# Nanobody substitutions against toxin YoeB

The target, toxin YoeB: MINKIFTSPEVNKYLEKHNLIQYFKKSVQKLKNEQNTGLDFKKREPKSLNIWSFRITKKYRAWCKRENDILKIYLIDDHQ

The starting nanobody, numbered sequentially along the chain: EVQLVESGGGLVQAGGSLRLSCAASGFISNFNNMYWYRQAPGKEREWVAAILVWDIINYADSVKGRFTISRDNSKNTVYLQMNSLKPEDTAVYYCNVDYMDSSGKVYSYWGQGTQVTVSS

The predicted pose of the binder on its target:
């Protein structure tokens, strides 16, 4: 269960610039409620790097590091 | 460094209301997340409410519908409006603020606490 979520200053600016805040909030609420269907929340290969991702929209993904119940989001990108 | 100053605690009768404030000095625009915790005598500190940088708000089940967290980013202040207070809400209330820098380092700051006492 994810209890704490951090975003870097760069992620915050990206979300504002691309008008993604409302979509991001929906994805985060799903993560906190363990309603991960449709989020594609998974640990990416190679698993030793501790890189996780989840969908914000069909086009955008969030990339993060995970420490137990803490998610540190460091990048948003265009998954086209 | 960063200092957090809580205010608004006090003695109130059951059913009453109080509004807590927590103002931060030093870092006006950098906070990601703001929280309220409370600790009753002889008990472990428990989380009460959270407000994230985009106003994603969560409450502990014990306070839902009675407490409202809010923030004023221009004053770097977080509030807790407490309505329909019960004796079991009696505790020292602490504000906590977190942020993460560009390198991924997390900083966390705590206030000294403000006493809330609810009499029957």

All structures and outcomes here are computed predictions, with no binding measurements behind them.

## 1. W54→N

The substitution W54→N, in CDR2, ranks lower than the starting design, which remains the incumbent. The tryptophan lies against the target's helical residues N12, L15, I21, F24 and K25, and its backbone hydrogen-bonds to K25. With asparagine, the nanobody cannot be placed reliably, probably because a small polar side chain cannot cover this largely hydrophobic patch.

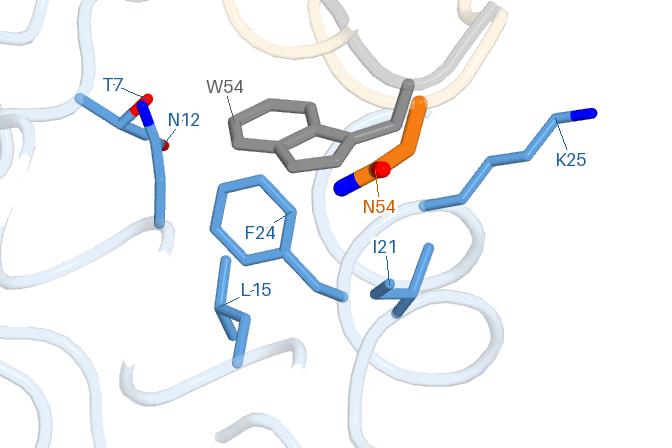
W54→N, with the old side chain in gray, the new one in orange, and target residues T7, N12, L15, I21, F24 and K25 in blue. Dashes in these pictures mark polar contacts in a single prediction; a bond that most other predictions lack is treated as absent in the text.

## 2. F31→K

In CDR1, F31→K is predicted to improve binding greatly. Phenylalanine makes no consistent contact with YoeB, whereas lysine rests against the target's N12 and forms a salt bridge with its E16. The gain plausibly comes from replacing an idle aromatic group with a complementary charge. This design becomes the incumbent.

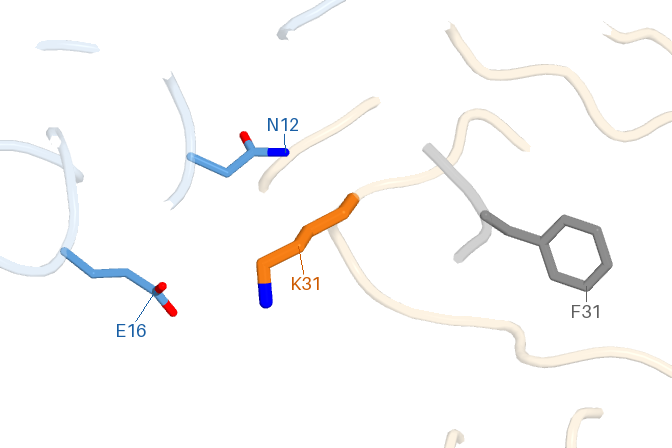
F31→K beside target N12 and E16, with the old binder superimposed on the new pose.

## 3. S102→D

S102→D, in CDR3, is predicted to be tolerated, with no clear gain, so the incumbent stays. Serine hydrogen-bonds to target E10. Aspartate hydrogen-bonds to target S8 and the E10 backbone and touches P9 and E10, but it also brings two negative charges close together. Binder M100 meanwhile loses contact with target T7. The gains and costs appear to cancel.

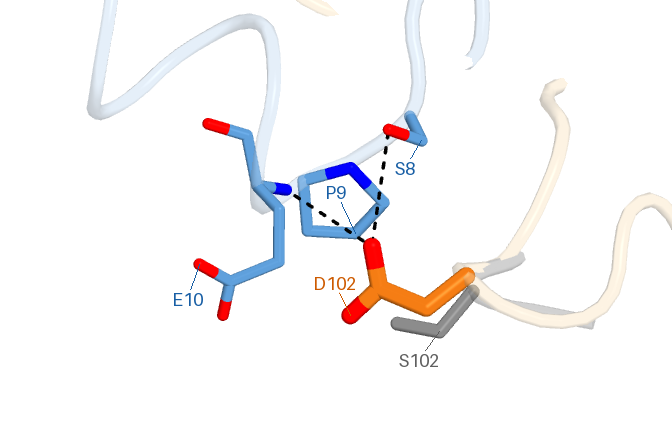
S102→D with target residues S8, P9 and E10.

## 4. Y35→A

Predicted affinity is higher with Y35→A in CDR1, and the alanine is carried forward alongside K31. In the outgoing incumbent, the tyrosine leans on target K4 and hydrogen-bonds to it, while alanine has no persistent partner. The contacts do not explain why giving up these interactions helps.

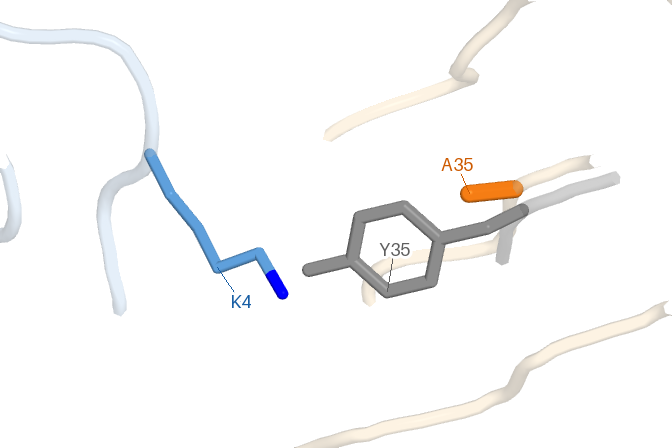
Y35→A next to target K4.

## 5. D98→L

The CDR3 substitution D98→L is predicted to be severely damaging and is dropped. Aspartate forms a salt bridge with target K4 and sits against target F6, both strand residues. Leucine could in principle suit the aromatic ring, yet no dependable binding geometry emerges. That points to the charge pair as an important anchor.

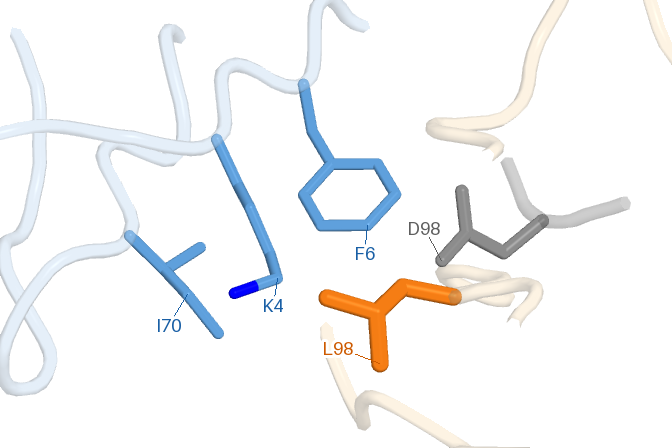
D98→L with target residues K4, F6 and I70.

## 6. W54→Y

With W54→Y, the design ranks about level with the incumbent, which keeps its tryptophan. Tyrosine preserves the hydrogen bonds to target N12 and K25 and still covers L15, I21, F24 and K25, giving up only the packing against N12 and E16. Another large aromatic ring with a polar group seems able to do much the same job.

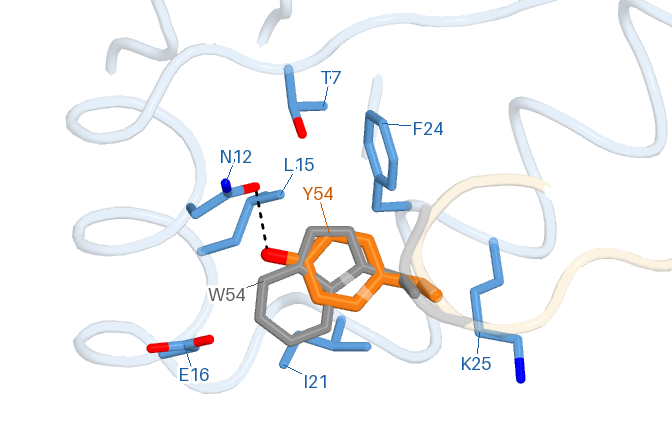
W54→Y among target residues T7, N12, L15, E16, I21, F24 and K25.

## 7. L52→F

L52→F, in CDR2, is predicted to impair binding, leaving the incumbent in place. Leucine only grazes the target's N3 and K32, whereas phenylalanine presses against both and reaches K4 as well. All three are polar and two are positively charged, so the ring may be covering groups that would be better served by water or a polar partner.

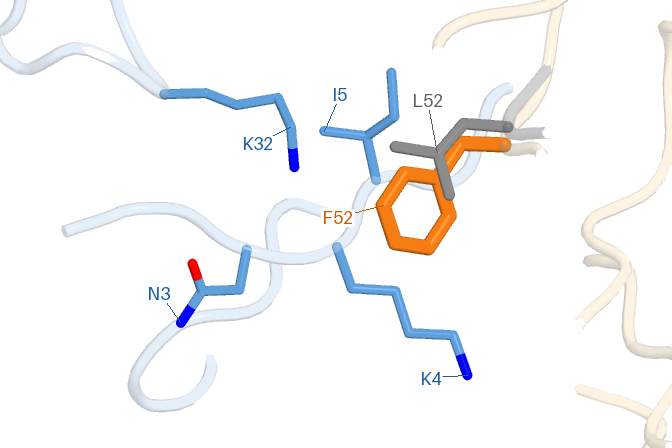
L52→F with target residues N3, K4, I5 and K32.

## 8. S102→R

The design carrying S102→R ranks lower and is set aside. Serine's hydrogen bond to target E10 becomes a salt bridge, and the backbone of binder G104 gains a hydrogen bond to target K72. These favorable-looking contacts do not account for the result, though immobilizing a long, flexible side chain may carry a cost.

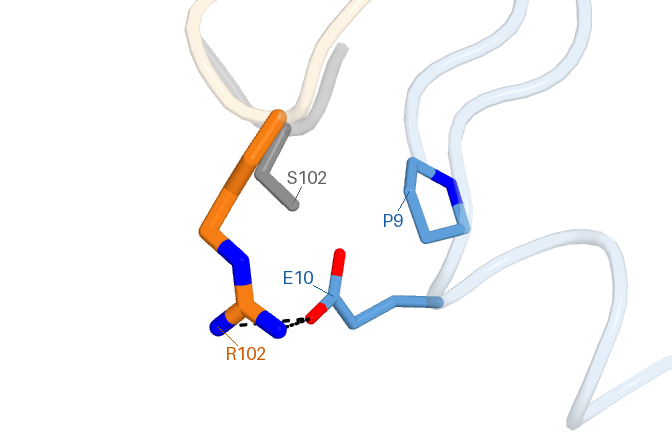
S102→R beside target P9 and E10.

## 9. M100→E

Predicted affinity is far lower with M100→E in CDR3, so methionine stays. In the incumbent it nestles against the target's F6, T7, S8 and K72, while the glutamate variant yields no trustworthy arrangement of the complex. Despite the nearby lysine, a carboxylate is probably a poor replacement for a nonpolar chain lying against an aromatic ring.

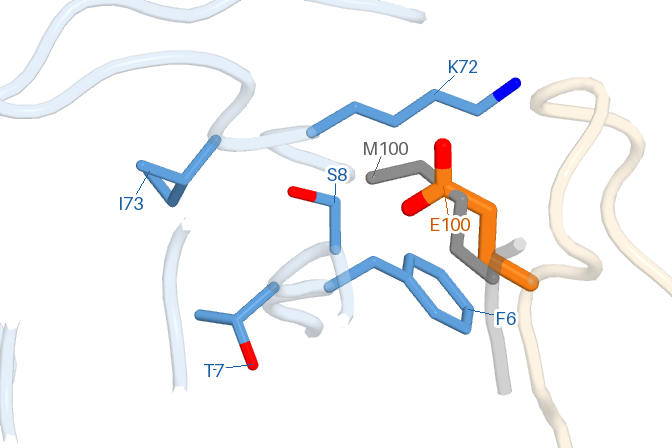
M100→E with target residues F6, T7, S8, K72 and I73.

## 10. K31→H

Back in CDR1, K31→H is predicted to be damaging and is not kept. Histidine still touches target N12, but the salt bridge to E16 disappears. Since histidine is shorter and mostly uncharged at neutral pH, this supports the idea that lysine contributes through its charge and reach.

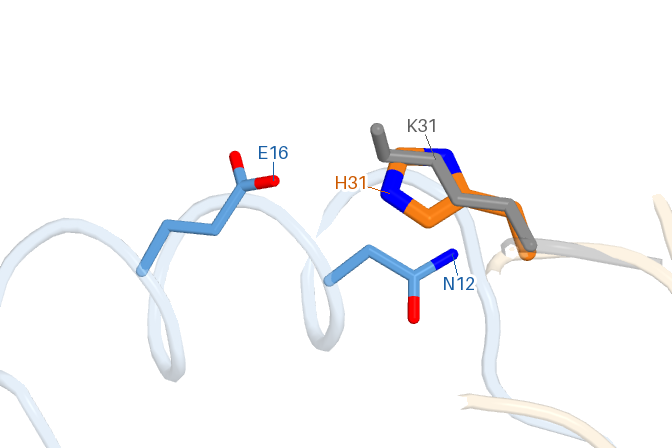
K31→H beside target N12 and E16.

## 11. I56→N

I56→N, in CDR2, leaves predicted affinity essentially unchanged, and the incumbent stands. Isoleucine contacts target K25 and V28, while asparagine retains only V28. The backbone hydrogen bond from binder W54 to target K25 also goes. Neither lost interaction seems essential, suggesting some freedom at this position.

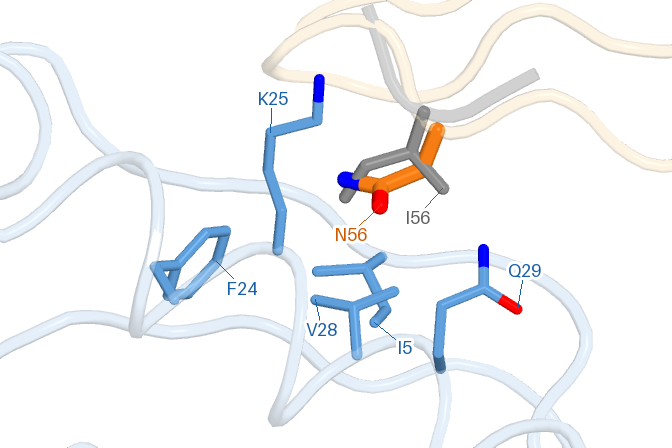
I56→N with target residues I5, F24, K25, V28 and Q29.

## 12. M100→W

M100→W ranks far lower than the incumbent and is discarded. Tryptophan keeps methionine's contacts with target F6, T7, S8 and K72 and adds I73, but binder S102 loses its hydrogen bond to target E10. One reading is that the rigid, bulky ring fits only by displacing the neighboring part of CDR3.

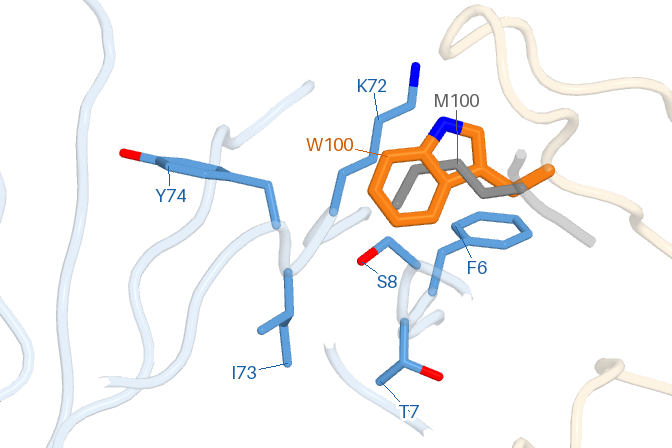
M100→W among target residues F6, T7, S8, K72, I73 and Y74.

## 13. S102→Y

The substitution S102→Y is predicted to impair binding, so serine is retained. Tyrosine lies against target P9 and gives up the hydrogen bond to E10, apparently a poor trade. Taken with the aspartate and arginine designs, this suggests that the position suits a short polar side chain.

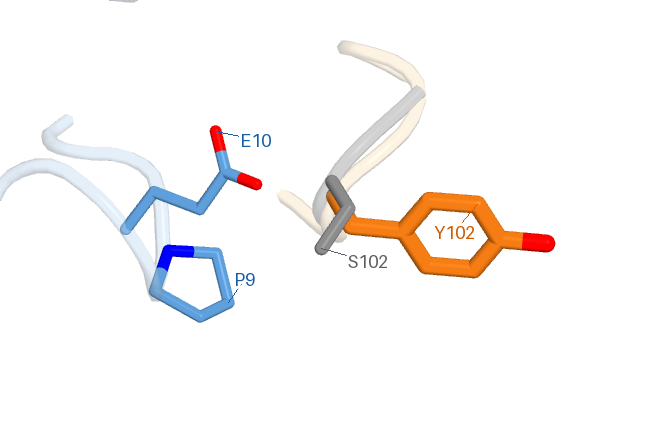
S102→Y beside target P9 and E10.

## 14. M100→V

With M100→V, predicted affinity is much lower, and the incumbent is unchanged. Valine reaches target F6 but loses T7, S8 and K72, and the hydrogen bond between binder S102 and target E10 is again absent. Hydrophobicity alone appears insufficient here: methionine's length and unbranched flexibility probably matter too.

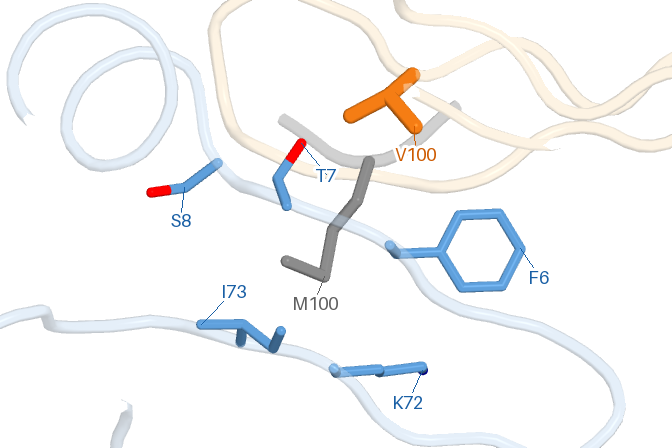
M100→V with target residues F6, T7, S8, K72 and I73.

## 15. W54→S

W54→S is predicted to be highly damaging and goes no further. Tryptophan spans the target's N12, L15, E16, I21, F24 and K25, whereas with serine the nanobody's placement becomes uncertain. Both small polar replacements fare poorly while tyrosine is tolerated, so a broad aromatic surface is the likely requirement.

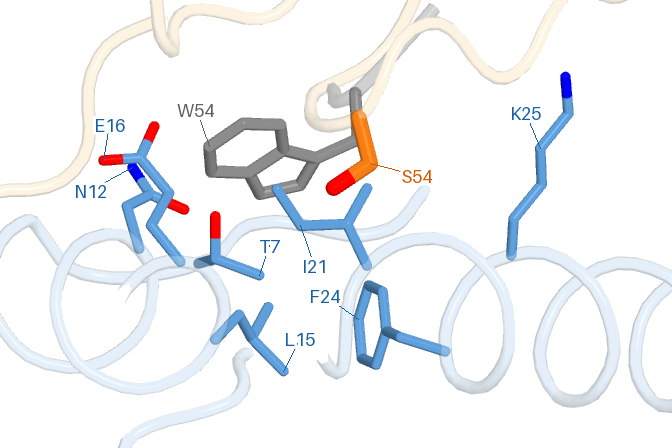
W54→S among target residues T7, N12, L15, E16, I21, F24 and K25.

## 16. L52→E

In CDR2, L52→E is predicted to be advantageous, and this design becomes the incumbent. Where leucine only brushes target N3 and K32, glutamate forms a salt bridge with K32 and a hydrogen bond to the backbone of I5. Binder N58 also trades its contact with target K32 for a hydrogen bond to Q29. Set against the phenylalanine design, this suggests that the site rewards polar complementarity over bulk.

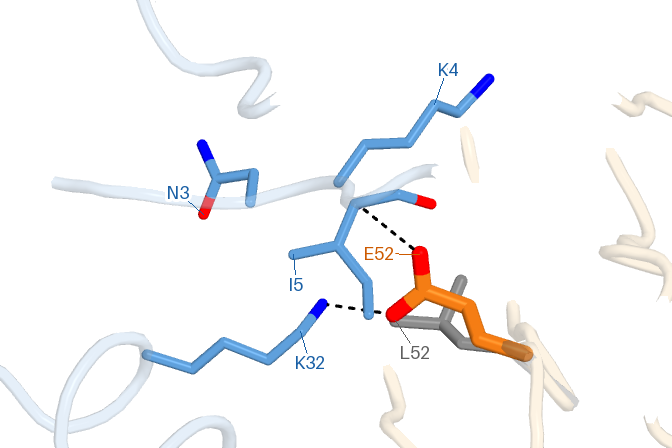
L52→E with target residues N3, K4, I5 and K32.

## The final design

The best design combines F31→K + Y35→A + L52→E and ranks far higher than the starting nanobody, with a confidently predicted interface.

Its sequence: EVQLVESGGGLVQAGGSLRLSCAASGFISNKNNMAWYRQAPGKEREWVAAIEVWDIINYADSVKGRFTISRDNSKNTVYLQMNSLKPEDTAVYYCNVDYMDSSGKVYSYWGQGTQVTVSS

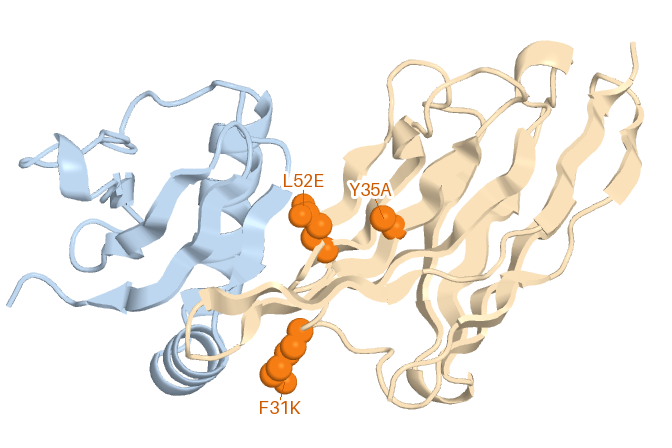
The whole final complex, with the target in pale blue, the binder in pale orange, and side chains that differ from the start as orange spheres.

## What YoeB wants from a binder

The predictions favor an interface built on binder positions 54, 98 and 100. Position 54 needs a large aromatic residue, tryptophan or tyrosine, over the target's helical patch around L15, I21 and F24. Aspartate at 98 pairs with target K4. Methionine at 100 fits against target F6, T7, S8 and K72, where acidic, bulkier and shorter replacements all sharply reduce predicted affinity.

Around that core, the predictions favor lysine at 31 facing target E16, glutamate at 52 facing target K32, and a short polar residue at 102 near target E10. Alanine is preferred to tyrosine at 35, and position 56 accepts isoleucine or asparagine. Binder N33 and V53 contact target I5, and binder V106 contacts target F6, but their importance is untested.

The substitutions to avoid are small polar residues at 54, those that remove the charge at 31 or 98, a bulky aromatic ring at 52 or 100, and large side chains at 102. Extra contacts alone are an unreliable guide, since several designs gain them and still rank lower.